# A minibinder against a Paenibacillus DUF1292 protein

The starting design, a 79-residue minibinder, laid its β-sheet against an acidic face of its target, a DUF1292 domain-containing protein from Paenibacillus. Its fourth strand met a target strand backbone to backbone, while basic and hydrophobic side chains reached across the neighbouring helical surface.

The target's sequence: MSPQRGTKLKEKYGKFIELTSGDGSETAYRIMSEFQLGEHYYAALQSEAMREEGEVEMLRLVVGGEELQLENIESDEEWETAAEAYDTLCFDEHDS

The starting binder's sequence: SFKAEMRLYRYGLLIARIKIEQRGDKYIVRIFRYKYPGLFDENGRLVYVPPPRTYSIEIANSREEALRIAEEVAKKILQ

Co-folded model of the target and the binder:
């Protein structure tokens, strides 16, 4: 199954989105990638702290009515699949 | 093609997977971290999880370099 690039988050928010964690703190995340993979849409996000280590976080995007909502990916298997799809898109761009 | 996987545990919890996959003449070291920020209650239950997981990669030019990178990353994670 091949991921397909999209622009849903970037069109609405630009390059960055602010997320609130459970303790109420807000952190700006750069939208590193977003893509459709099968029936789900994913985003790879990176905070400033994560940039130092070259890390990203993967979340699922749910489109409901008027709003875009980011969800945690509950399954480790689904999360790992999305993460691998993310790097496949990165390498396919470099392997022309 | 070459593939390898290392799984790291702490307190019986999976805290990282390090996978190596050969792609042409390169080796991709994929690092999946399952972060537990150390906020445990007095019964040892995890009470805080954001962000719970991160992903990163390293690129190597040989099998030996990829294995060395995986070992270094594993040591850093297990500290």

Every structure and outcome we will look at was computed, and none rests on a binding measurement. All mutations were in the binder, and each variant was built on and compared with the current lead, the best design up to that point.

## 1. Position 55

Mutating tyrosine 55 to leucine lowered predicted affinity. From the fourth strand, the tyrosine had touched the target's Val56, Trp79, Ala83 and Tyr86 and hydrogen-bonded to Asp87. The variant could not be placed reliably, so we can only infer that the ring or its hydroxyl mattered.

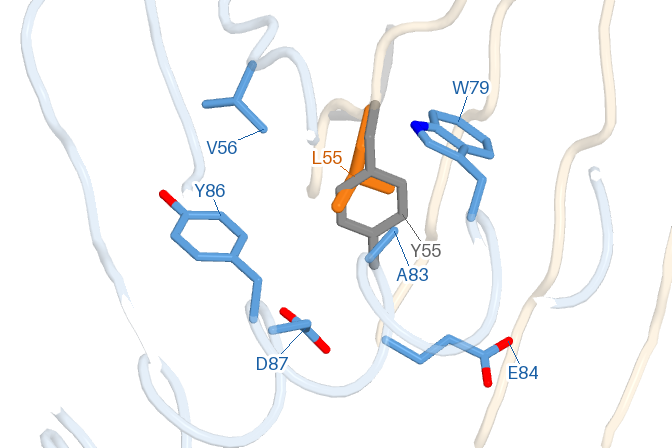
Tyrosine 55 (gray, the old side chain) to leucine (orange, the new), with target residues including Val56, Tyr86 and Asp87 in blue. In every panel, a dashed line is a polar contact in that particular model; some don't hold up in repeat predictions, and the text doesn't count them.

## 2. Position 53

Arginine 53 to methionine came out behind in the prediction. Arginine had made a salt bridge with the target's Asp76, hydrogen-bonded to its Ile73 backbone and rested against its Trp79. Methionine gave no trustworthy model, perhaps for want of that charge.

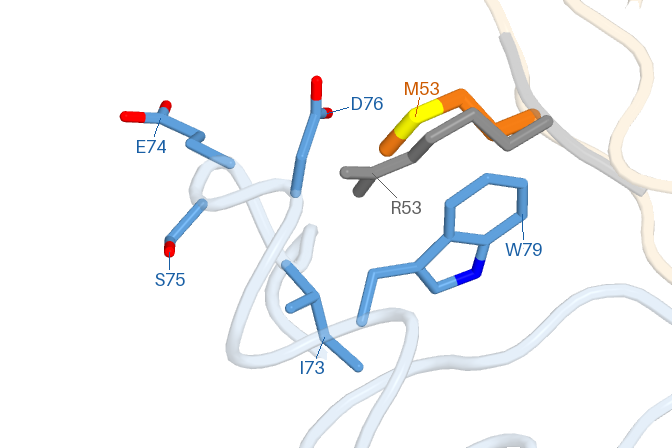
Arginine 53 to methionine, near target Ile73, Asp76 and Trp79.

## 3. Position 54

When threonine 54 went to tryptophan, predicted affinity fell. Threonine had sat against the target's Glu55 and hydrogen-bonded to it. The variant's placement was uncertain, though a bulky indole might well crowd the meeting strands.

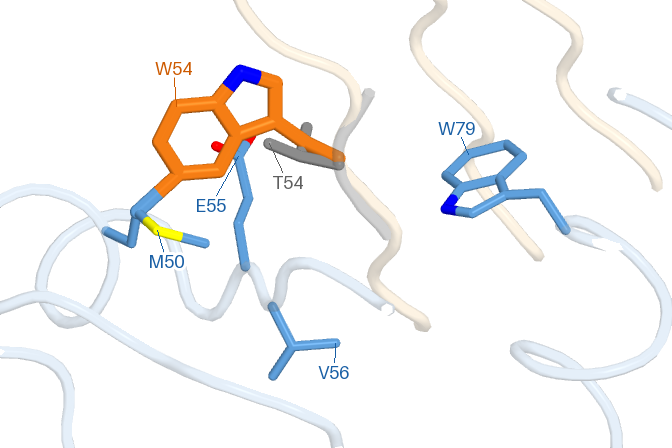
Threonine 54 to tryptophan, beside target Met50, Glu55 and Val56.

## 4. Position 55

Tyrosine 55 to methionine finished behind the current lead in the prediction, with no dependable binding geometry. Like leucine, methionine is hydrophobic, which suggested that hydrophobicity alone could not replace tyrosine's broad packing and its bond to the target's Asp87.

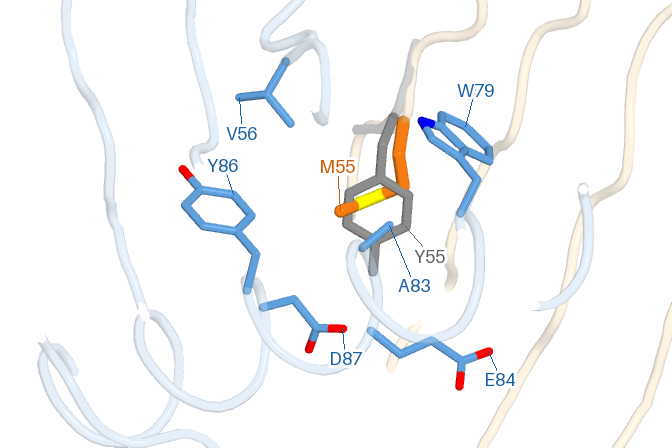
Tyrosine 55 to methionine, among target Val56, Ala83, Tyr86 and Asp87.

## 5. Position 53

Changing arginine 53 to lysine raised predicted affinity, and this variant became the current lead. Lysine kept the contacts with the target's Ile73, Asp76 and Trp79 and added a hydrogen bond to its Glu74 backbone. A compact charged tip may have suited that loop better.

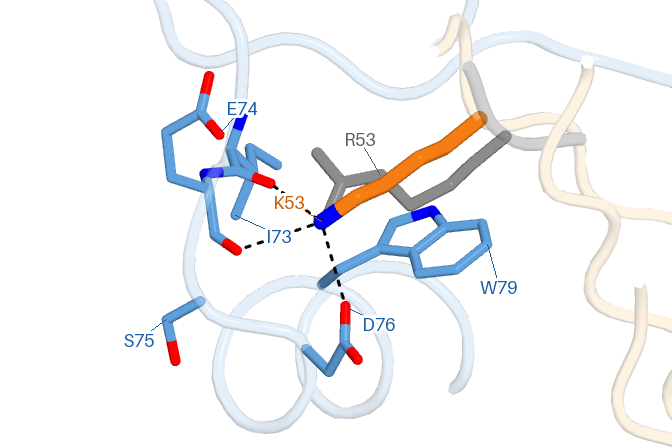
Arginine 53 to lysine, with target Ile73, Glu74, Asp76 and Trp79.

## 6. Positions 34 and 56

Together, tyrosine 34 to glutamine and serine 56 to arginine came out behind in the prediction. Tyrosine had hydrogen-bonded to the target's Asp76 and leaned on its Trp79, whereas glutamine only grazed Asp76. Arginine kept serine's contact with target Glu55 and added Gly54. Losing the ring was a plausible cost, but neither mutation was tested alone.

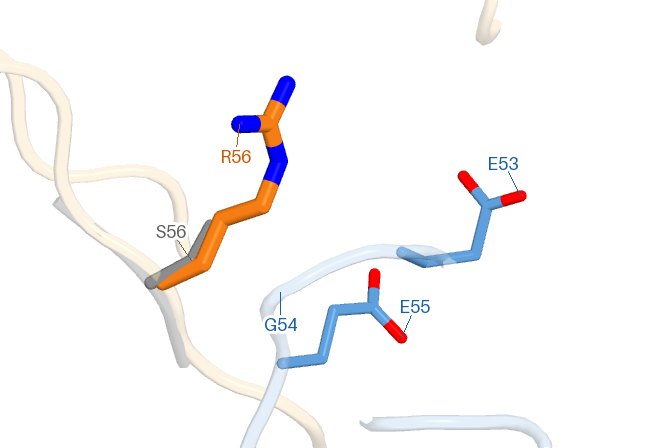
Serine 56 to arginine, beside target Glu53, Gly54 and Glu55.

## 7. Positions 19 and 28

With lysine 19 to arginine and isoleucine 28 to serine, predicted affinity fell. Position 19 switched its salt bridge from target Glu80 to Glu84, and serine gave up isoleucine's contact with target Phe91. The binder's Lys35 also lost its salt bridge, leaving several possible causes.

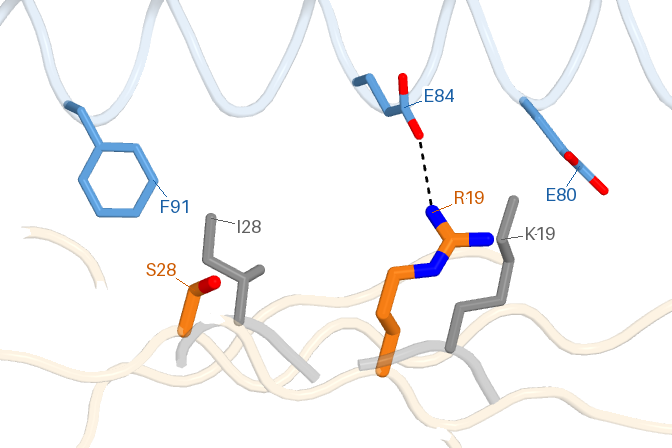
Lysine 19 to arginine and isoleucine 28 to serine, with target Glu80, Glu84 and Phe91.

## 8. Position 57

Isoleucine 57 to phenylalanine came out far ahead in the prediction and was carried forward. Where isoleucine had touched the target's Phe91, the ring lay across its Tyr86, Asp87 and Cys90. Covering more of that helix probably explained the gain.

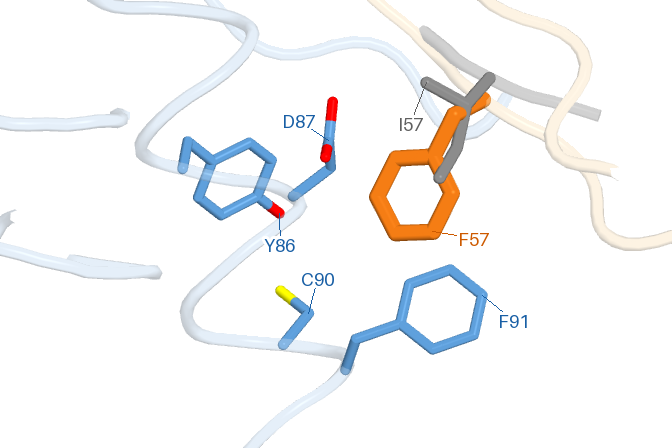
Isoleucine 57 to phenylalanine, with target Tyr86, Asp87, Cys90 and Phe91.

## 9. Position 30

Trimming arginine 30 to alanine made predicted affinity fall sharply. From the third strand, arginine had lain against the target's Glu84 and formed a salt bridge with its Asp87. Alanine reached neither, and several other contacts disappeared, suggesting that this acidic patch favored a long, positive partner.

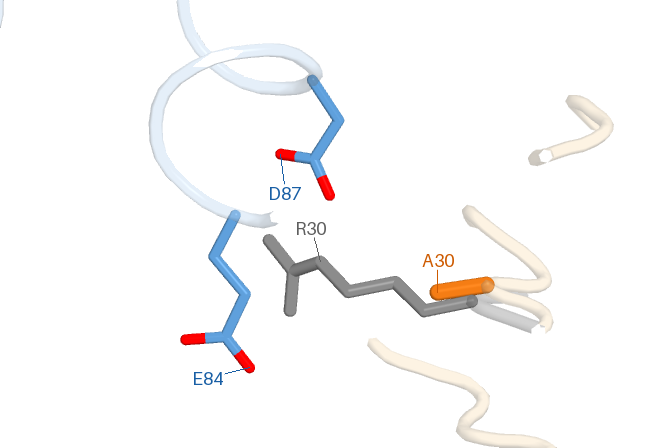
Arginine 30 to alanine, near target Glu84 and Asp87.

## 10. Positions 53 and 55

Combining lysine 53 to histidine with tyrosine 55 to valine left the variant far behind in the prediction. No reliable complex emerged. The mutations removed side chains that had bonded to target Asp76 and Asp87 respectively, and we cannot divide the loss between them.

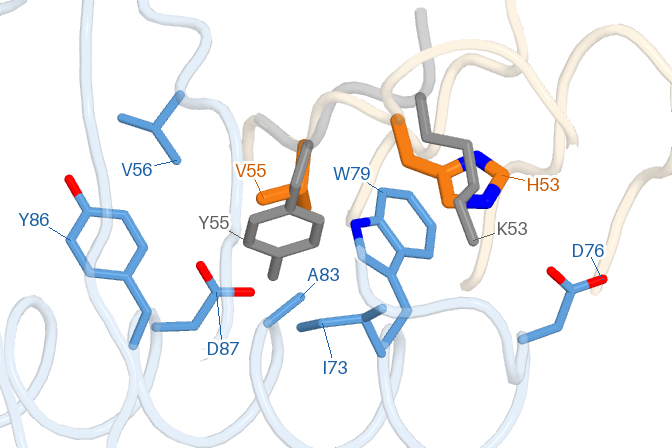
Lysine 53 to histidine and tyrosine 55 to valine, with target Val56, Asp76, Trp79 and Asp87.

## 11. Position 19

Lysine 19 to leucine left predicted affinity about level, and the current lead stayed. This second-strand lysine had paired with the target's Glu84, while leucine found no lasting partner. Apparently, not every salt bridge was needed.

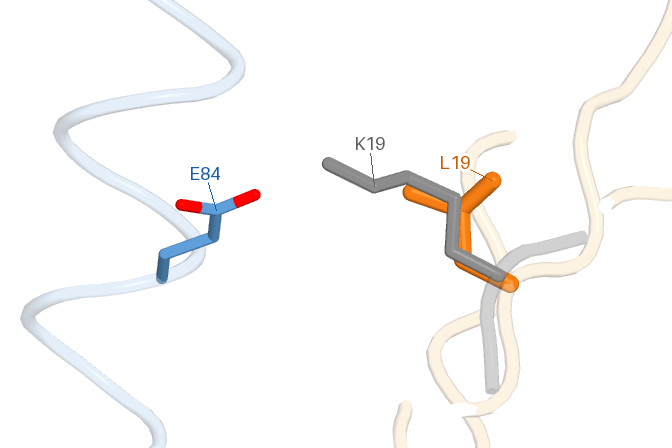
Lysine 19 to leucine, with target Glu84.

## 12. Positions 28 and 54

Isoleucine 28 to glutamate, paired with threonine 54 to asparagine, brought a steep fall in predicted affinity. Glutamate still touched the target's Phe91 but put a negative charge beside its Asp87. Asparagine stayed against target Glu55 without threonine's hydrogen bond. Repulsion, the missing bond or both could have been responsible.

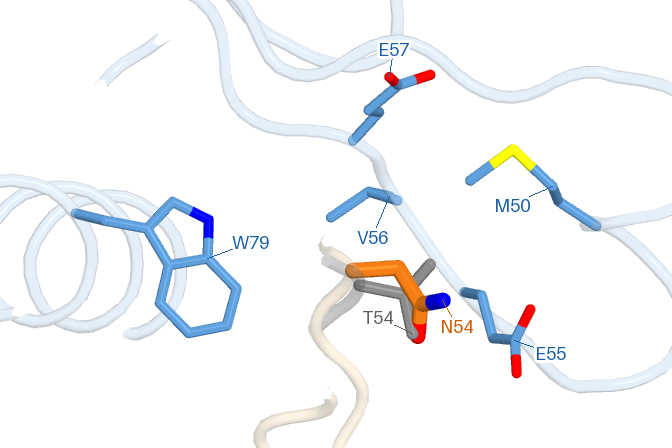
Threonine 54 to asparagine, near target Met50, Glu55 and Val56.

## 13. Position 53

Lysine 53 to tyrosine came out far behind in the prediction. Tyrosine touched the target's Trp79 and hydrogen-bonded to its Asp76, but the salt bridge and the bond to the target's backbone were gone. A neutral donor seemed a poor substitute for a charge.

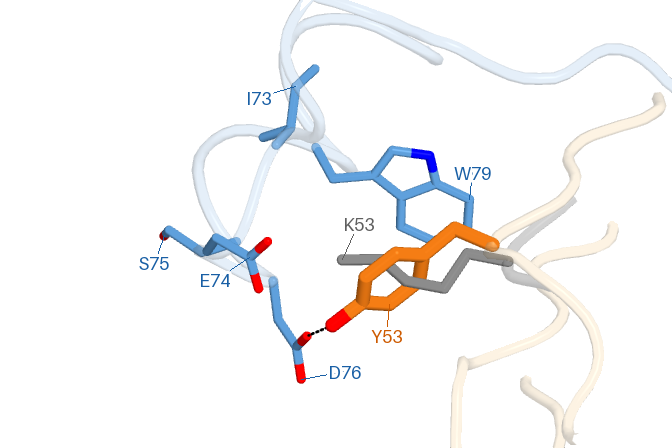
Lysine 53 to tyrosine, beside target Ile73, Asp76 and Trp79.

## 14. Position 23

On changing arginine 23 to glutamine, predicted affinity fell. In the current lead, this second-strand arginine had formed a salt bridge with target Asp87 and rested on Phe91. Glutamine held neither contact, presumably because it is shorter and uncharged.

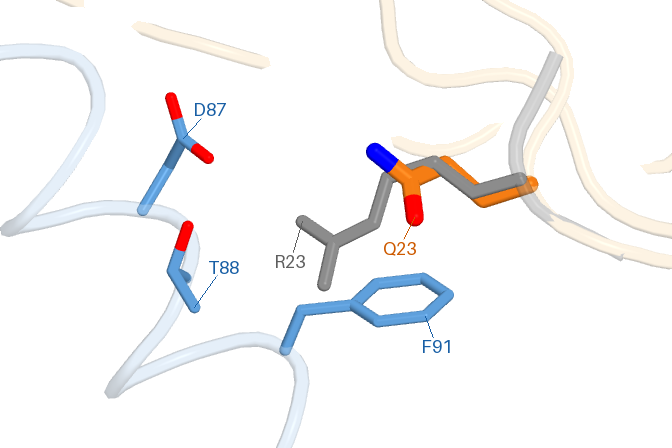
Arginine 23 to glutamine, with target Asp87, Thr88 and Phe91.

## 15. Positions 52 and 57

Proline 52 to lysine with phenylalanine 57 to histidine came out ahead in the prediction and became the current lead. Lysine, like proline, touched the target's Glu57. Histidine stayed against target Asp87 and Cys90, traded Tyr86 for Phe91, and gained a hydrogen bond to Asp87. A polar ring may have suited this mixed surface, although either mutation could have supplied the gain.

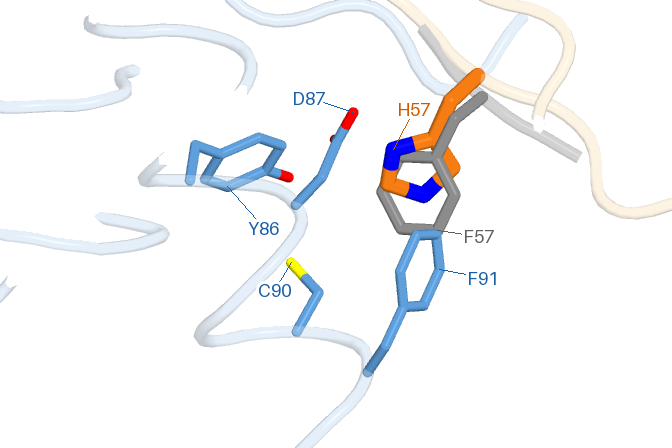
Phenylalanine 57 to histidine, among target Tyr86, Asp87, Cys90 and Phe91.

## 16. Position 53

Mutating lysine 53 to leucine lowered predicted affinity. Leucine preserved the contact with target Trp79 but lost the Asp76 salt bridge and the bond to the Glu74 backbone. A new bridge from binder Lys52 to target Glu57 evidently did not compensate.

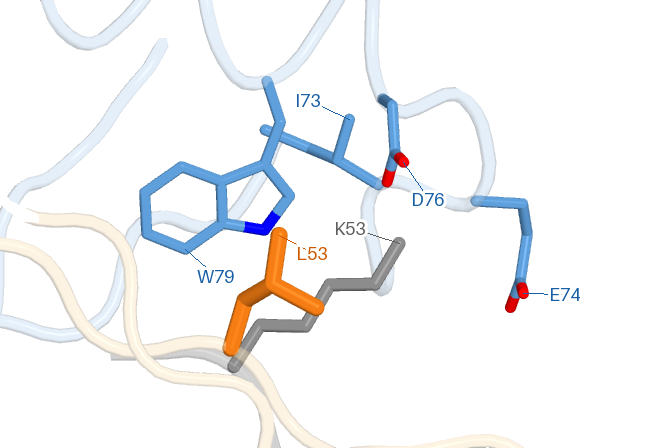
Lysine 53 to leucine, near target Glu74, Asp76 and Trp79.

## 17. Positions 35 and 57

Lysine 35 to proline, with histidine 57 back to phenylalanine, landed far behind in the prediction. Proline lost the salt bridge to target Glu55, and phenylalanine the hydrogen bond to target Asp87. Since phenylalanine had served well earlier, we might suspect proline, which often disrupts strands, but its effect was not isolated.

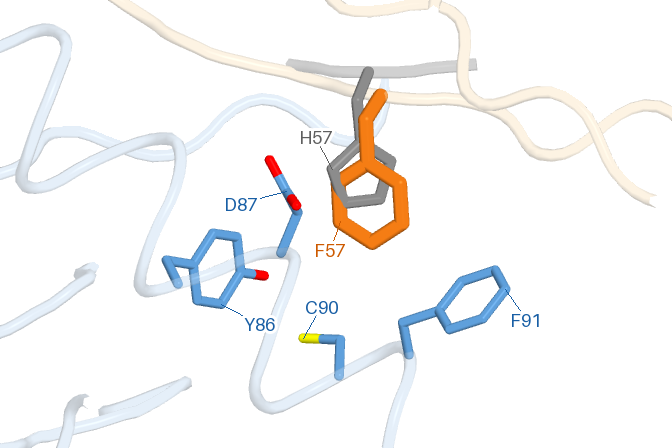
Histidine 57 to phenylalanine, with target Tyr86, Asp87 and Cys90.

## 18. Positions 35 and 49

After lysine 35 to tyrosine and valine 49 to isoleucine, predicted affinity was essentially unchanged, and neither mutation was kept. Tyrosine replaced the salt bridge to target Glu55 with packing and a hydrogen bond, perhaps an even trade. Position 49, in a loop, had no persistent target contact either way.

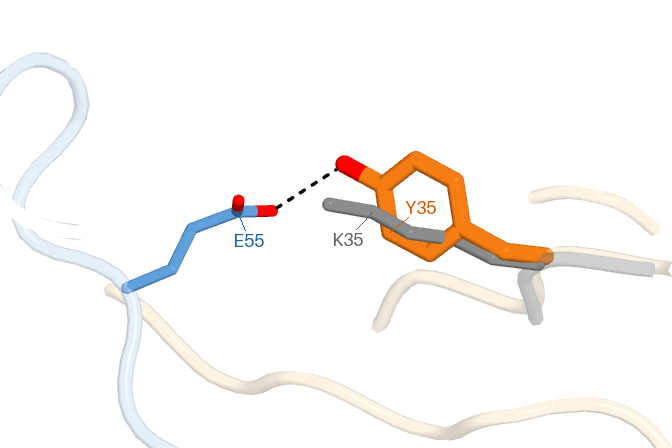
Lysine 35 to tyrosine, beside target Glu55.

## What the predictions favored

The best design overall was variant 15, which differed from the start at Lys52, Lys53 and His57 and came out far ahead of it in the prediction, with a confidently modelled interface.

Its sequence: SFKAEMRLYRYGLLIARIKIEQRGDKYIVRIFRYKYPGLFDENGRLVYVPPKKTYSHEIANSREEALRIAEEVAKKILQ

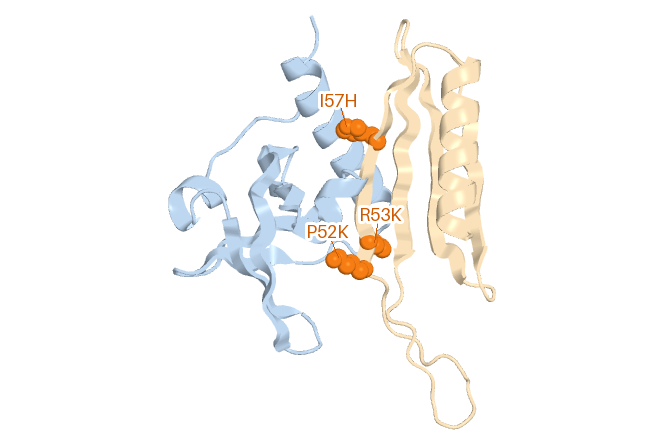
The whole final complex, with the target pale blue, the binder pale orange and side chains that differ from the start as orange spheres.

So what did this target want? Along the binder's fourth strand, the predictions favored lysine at 53 for target Asp76 and the nearby backbone, a small hydrogen-bonding threonine at 54 for target Glu55, and tyrosine at 55 between the target's strand and helix. At 57 they favored an aromatic ring, with histidine doing best in the company of Lys52. On the other strands, they favored arginines at 23 and 30, facing target Asp87. Paired mutations gave weaker support for keeping the binder's Ile28 and Tyr34, while positions 19 and 35 appeared able to give up their charge.

The predictions argued against removing the positive charge at 23, 30 or 53, putting an aliphatic side chain at 55, or placing a bulky ring at 54. With less certainty, they also disfavored an acid at 28 and a proline at 35.